Student: The target is a pentapeptide repeat protein from Coleofasciculaceae: MTAEELLQRYAAGQRDFQCVNLSNEVLSWADLTGANFSGANLSGVILNWANLSQVKLRCANLSNSDLNWANLERADLQGANLSGAEVSAANLKEADWSGAIMPDGTILSEHNDSQDCRFLSWLVRFFRQENKYDF

The starting binder is: SKKEIREAFVFALNRIMDRLMKEATKIIRKNFGGEEAEEKIMEVAKFLQSIGIKLAKEFDKKLNA

In silico complex, binder last:
Amino acid sequence: MTAEELLQRYAAGQRDFQCVNLSNEVLSWADLTGANFSGANLSGVILNWANLSQVKLRCANLSNSDLNWANLERADLQGANLSGAEVSAANLKEADWSGAIMPDGTILSEHNDSQDCRFLSWLVRFFRQENKYDF
Amino acid sequence: SKKEIREAFVFALNRIMDRLMKEATKIIRKNFGGEEAEEKIMEVAKFLQSIGIKLAKEFDKKLNA
């Protein structure tokens, strides 16, 4: 999926972008409030200054992304991979980043969230495969 | 291509807004203390973000008109 396709679908009202591949796309200044990117590949994505408030990023791959000045207020970052990400100027007020892999590669865990991410990803894939409700 | 033009604009906007925030941060920290300064910095960043999102949308509209 390209940045242009994403922005067009979002403007049309789509909010479910689970497991999409947007690696290395440029989304600076995008308004993606409330979108669901759980399990998405956002590695190397450029999201400077983007509005990502209330987004779901559970188990998303944000490795090596640029999130400087991004608004992640109330975002769900549980189990997200933020290794190598630029987040120092991001607004993370009320965000949940339990079990995330931090920019320095350490895991911030209240629980064994790396196992939770693996299990959640397996469940989502399993139910999509068995029930085919998403297609 | 339109993609390249869009990306050039948003990268230029990043550079301009990053520079504005760097200068605003210096001014605010020189004139306000601790938690008050950090609150004001965040307010300015939210304002610039709202403007920049509108600018990027309007630039994209002009590009596709």

Tutor: Every structure and binding change here comes from computation, not measurement.

Student: Good or bad for predicted binding: N14T?

Tutor: Good, and it becomes the baseline. On the binder's first helix, N14 hydrogen-bonds to target S28 and W29. Threonine gives up S28 but keeps the W29 bond and the packing against target N48, so a shorter polar side chain may simply fit better.

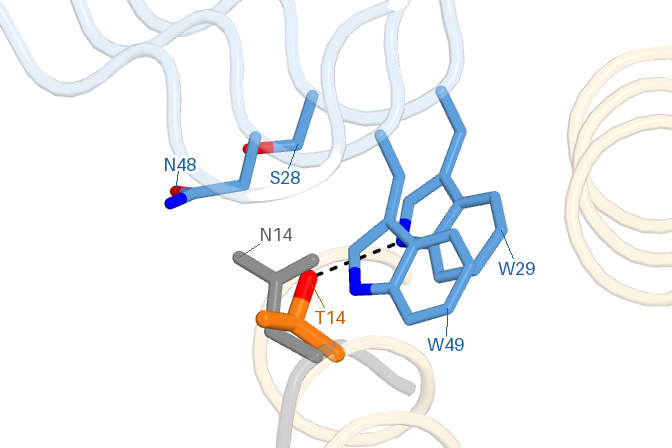
N14T beside target S28, W29, N48 and W49, with the old side chain gray, the new one orange and the target blue. Each close-up shows one of several predicted models, with close polar atoms joined by dashes; the text goes by what most predictions agree on, which may be fewer bonds.

Student: Does M17L improve complementarity with the target?

Tutor: No, predicted binding worsens. M17, on the first helix, lies against target W29 and W49, while leucine reaches only W29. Methionine's length and flexibility probably let it span both rings.

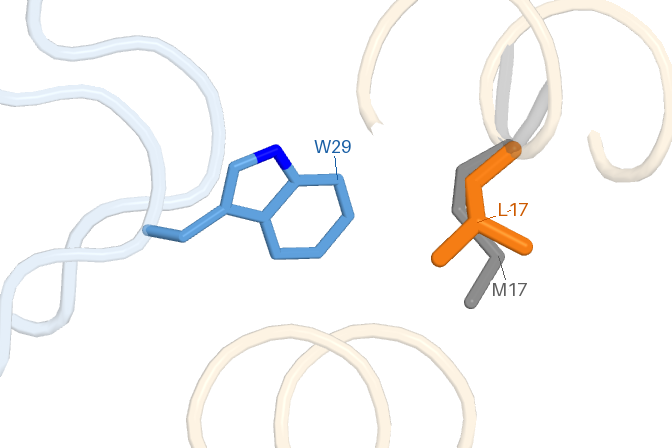
M17L near target W29, with the old binder laid onto the new pose.

Student: Would M21F/M42Q/K46D strengthen the binder's grip?

Tutor: No, the modelled grip weakens. F21 still meets target W49 and W69. On the second helix, position 42 leaves target N91 and only grazes Y133, and position 46 loses its salt bridge to target E73. No single edit can be blamed.

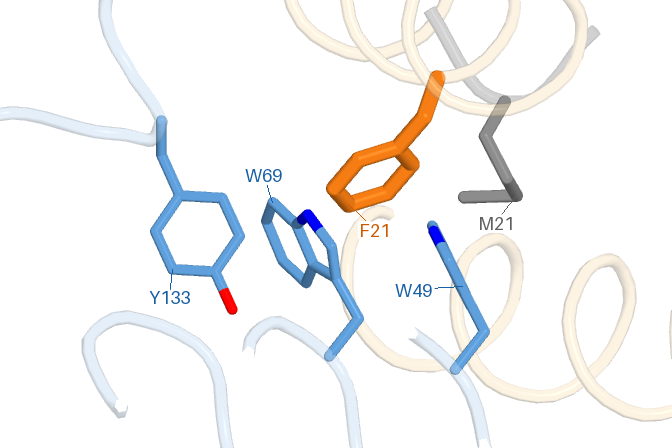
M21F with target W49, W69 and Y133.

Student: Is D18N good or bad?

Tutor: Neither, as predicted, so the baseline stays. Both side chains hydrogen-bond from the first helix to target W49, suggesting the charge is dispensable.

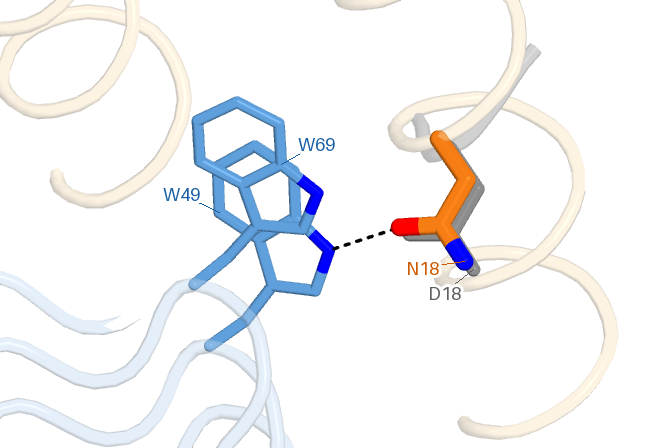
D18N with target W49 and W69.

Student: Does T25I make a better fit?

Tutor: Yes, predicted binding improves, and the baseline now carries N14T/T25I. T25, on the first helix, has no lasting target contact, whereas isoleucine settles against target W69 and Y133. Binder R29 and E38 also engage Y133, and binder I41 reaches W69. The greasier side chain seems to anchor this aromatic patch.

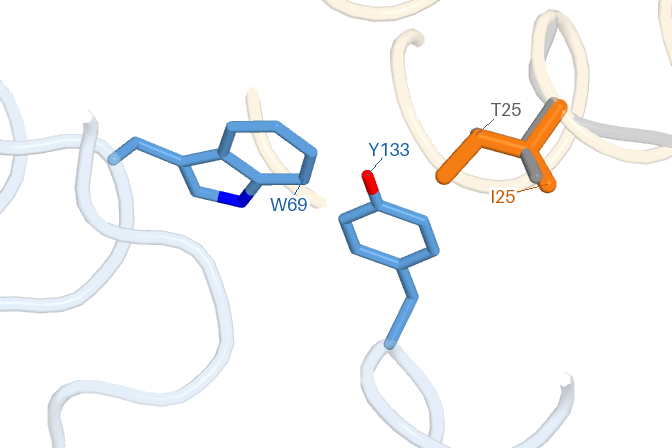
T25I with target W69 and Y133, the old binder laid onto the new pose.

Student: Would T14Y/I41V/Q49I tighten the hold?

Tutor: No, it is predicted to be far weaker, with no reliable placement of the binder. Tyrosine might crowd T14's site beside target W29, and isoleucine cannot copy binder Q49's hydrogen bonds to the target backbone, but these are guesses.

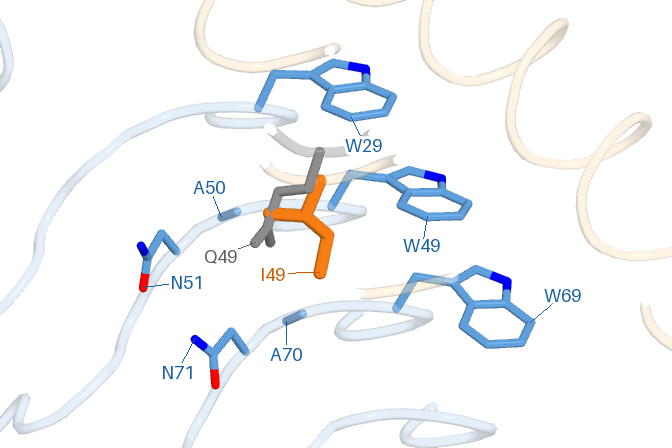
Q49I with target W29, W49, A50, N51, W69, A70 and N71.

Student: Good or bad: K3Y/M21Y/K46M?

Tutor: Very bad in the prediction. In the baseline, K3 touches target E4, M21 rests on target W49 and W69, and K46 brushes target N91. The variant's position is too uncertain to show what replaces those contacts.

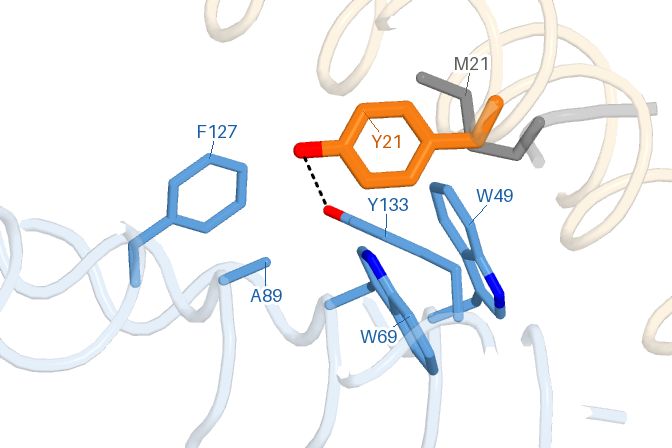
M21Y with target W49, W69, A89, F127 and Y133.

Student: Does K3Y alone improve complementarity?

Tutor: No, computed binding worsens, though less than with the triple edit. At the start of the first helix, tyrosine lies against target A3 and E4 and bonds to the V26 backbone. But binder R6 loses its own bond to that backbone and its salt bridge to E4, apparently a poor trade.

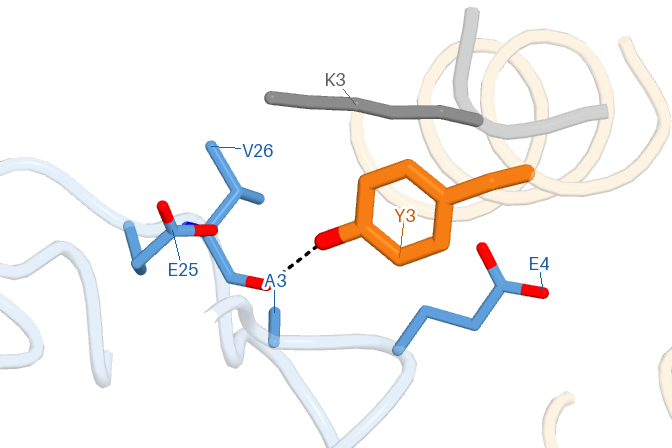
K3Y with target A3, E4, E25 and V26.

Student: Would R19K strengthen the grip?

Tutor: No, predicted binding stays roughly where it is, and the edit is dropped. Neither side chain at this first-helix position holds a steady contact with the target.

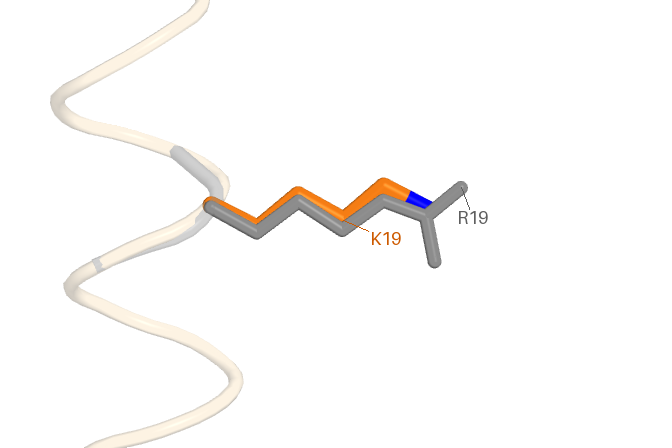
R19K, with no target residue close enough to draw.

Student: Is G52I good or bad?

Tutor: Very bad for modelled binding, and no trustworthy pose emerges. G52, on the second helix, just skims target W29. Glycine probably leaves room for that ring, which a bulky branched side chain would take away.

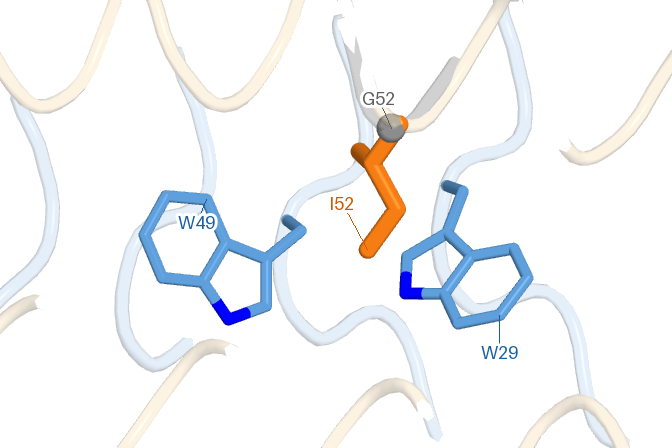
G52I with target W29 and W49.

Student: Does E7N/D18N/I41N improve the fit?

Tutor: No, predicted binding worsens. N7 removes a like-charge pairing with target E4, and N18 keeps its bond to target W49. N41, on the second helix, bonds to target Y133 but abandons W69. Since D18N is neutral alone, suspicion falls on the other two edits.

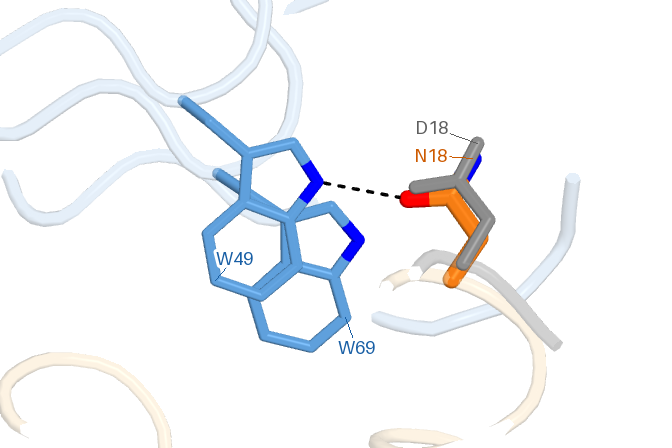
D18N with target W49 and W69.

Student: Would L13A/E38Q/G52I grip more firmly?

Tutor: No, the computed grip is far weaker, with no dependable pose. Alanine trims a side chain that rests on target W29, and glutamine cannot keep E38's salt bridge to target K132. G52I does similar damage alone, though, so their cost is unknown.

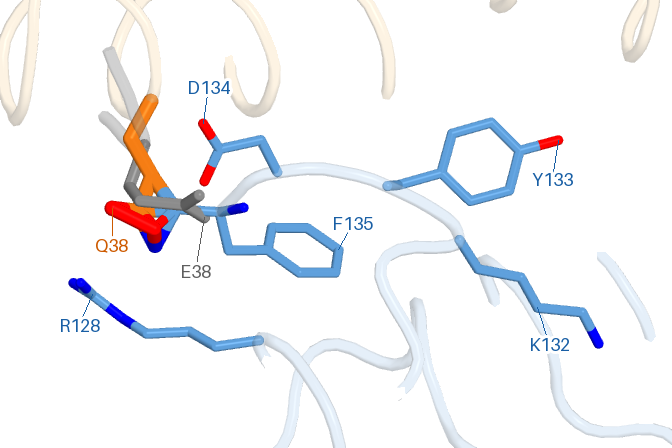
E38Q with target R128, K132, Y133, D134 and F135.

Student: Good or bad: I41V alone?

Tutor: Neither, by prediction, so I41 stays. Valine still reaches target W69 and Y133, suggesting a slightly smaller hydrophobic group suffices.

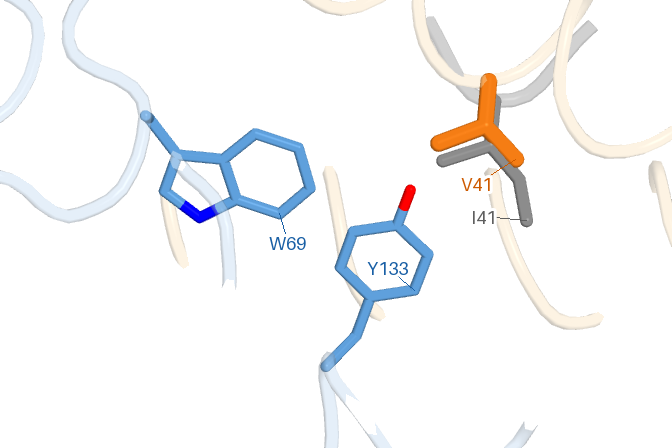
I41V with target W69 and Y133.

Student: Does M17K/D18F/L48V improve complementarity?

Tutor: No, predicted binding worsens greatly. K17 keeps target W29 but loses W49, and F18 exchanges the W49 hydrogen bond for contact with target F135. V48 still touches W49 from the second helix. Thinner support around that tryptophan is a plausible cause.

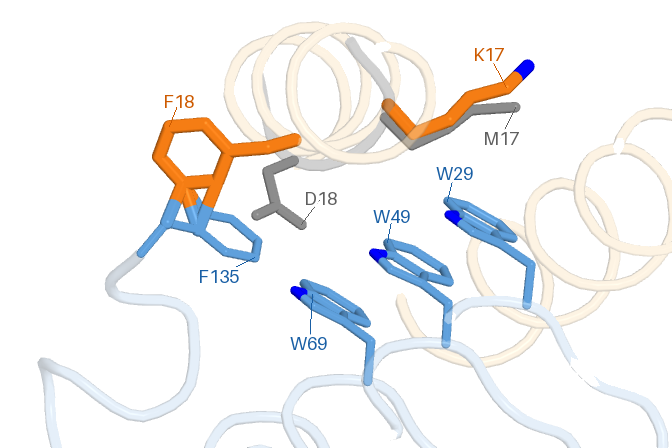
M17K and D18F with target W29, W49, W69 and F135.

Student: Would K3M/E38D/A45L strengthen the hold?

Tutor: No, the modelled hold is much weaker. M3 lets go of target E4, and the shorter D38 loses target K132 and Y133. L45, on the second helix, adds target W49 to alanine's W69 contact, but whether that helps or crowds is unresolved.

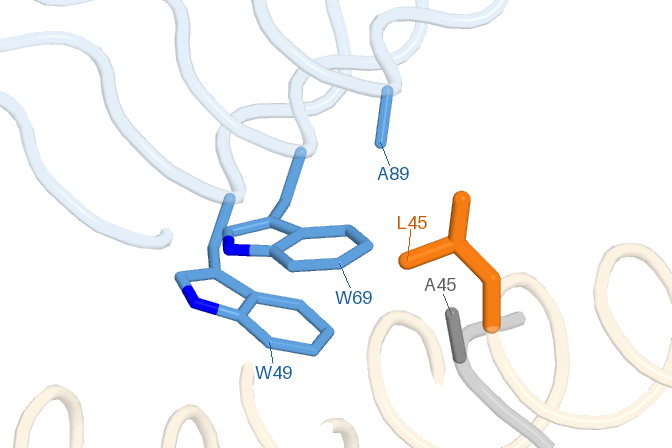
A45L with target W49, W69 and A89.

Student: Is Q49E good or bad?

Tutor: Very bad for predicted binding. From the second helix, Q49 hydrogen-bonds to the backbone of target W49, A50 and W69. Glutamate lies against target W49 and N51 without those bonds, probably because it cannot donate hydrogens to backbone carbonyls.

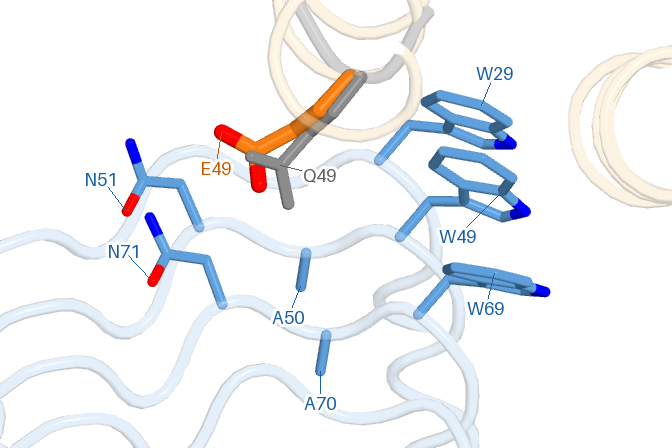
Q49E with target W29, W49, A50, N51, W69, A70 and N71.

Student: Does L13F/D18N/A56L fit the target better?

Tutor: No, computed binding is essentially unchanged, and the baseline stands. F13 keeps target W29, L56 leans on it more than alanine does, and N18 keeps target W49. Binder K3 and R6 lose contacts with target E4, which may offset any gain.

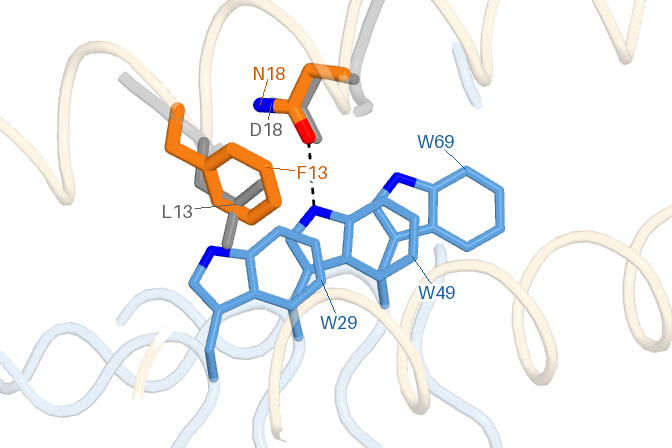
D18N and L13F with target W29, W49 and W69.

Student: Would I41G strengthen the grip?

Tutor: No, the predicted grip weakens. Glycine loses target W69 and Y133, and binder R29 and E38 also lose contacts with Y133. Given that valine is tolerated, this patch seems to need some hydrophobic bulk.

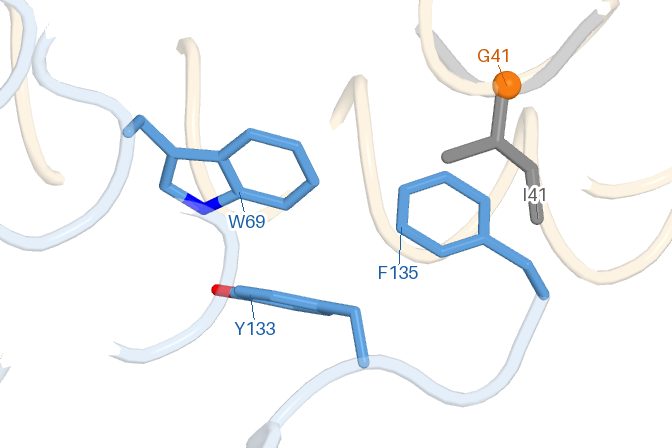
I41G with target W69, Y133 and F135.

Student: Good or bad: F11M/T14S/Q49R?

Tutor: Good for predicted binding, and these edits join the baseline. M11, on the first helix, gives up phenylalanine's contacts with target V26 and I46. S14 hydrogen-bonds to target W29 and N48. R49 lies along target W49 and N71 and bonds to the W69 backbone, while binder K3 gains salt bridges to target E4 and E25. The credit cannot be divided among the edits.

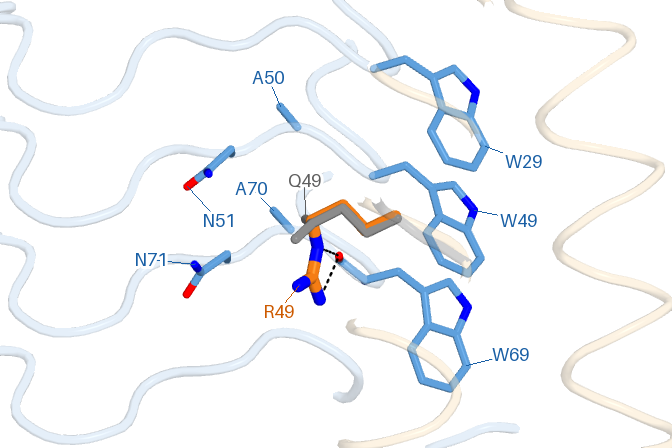
Q49R with target W29, W49, A50, N51, W69, A70 and N71.

Student: Which design is best overall?

Tutor: That last one, carrying F11M/N14S/T25I/Q49R relative to the start. Its modelled interface is confident, and it is predicted to bind far better than the starting binder: SKKEIREAFVMALSRIMDRLMKEAIKIIRKNFGGEEAEEKIMEVAKFLRSIGIKLAKEFDKKLNA

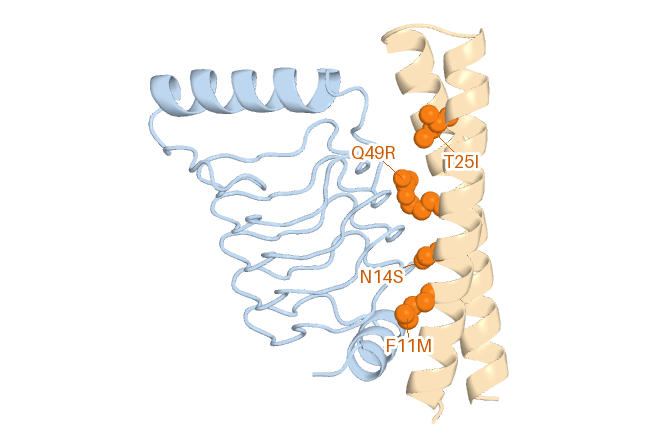
The final complex, with the target pale blue, the binder pale orange and side chains that differ from the start as orange spheres.

Student: What does this target want from a binder?

Tutor: The predictions favor hydrophobic cover for target W29, W49, W69 and Y133. On the binder, V10, L13 and I53 cover W29, a long M17 spans W29 and W49, and M21 spans W49 and W69. Isoleucine at 25 and isoleucine or valine at 41 meet W69 and Y133.

Among polar binder positions, they favor a small hydroxyl side chain at 14, aspartate or asparagine at 18, and a hydrogen-bond donor such as glutamine or arginine at 49. At the edges, binder K3 and R6 pair with target E4, binder E38 with target K132, and binder K57 with target D31.

They argue against isoleucine in place of G52, glutamate at 49, leucine at 17, tyrosine at 3 and glycine at 41.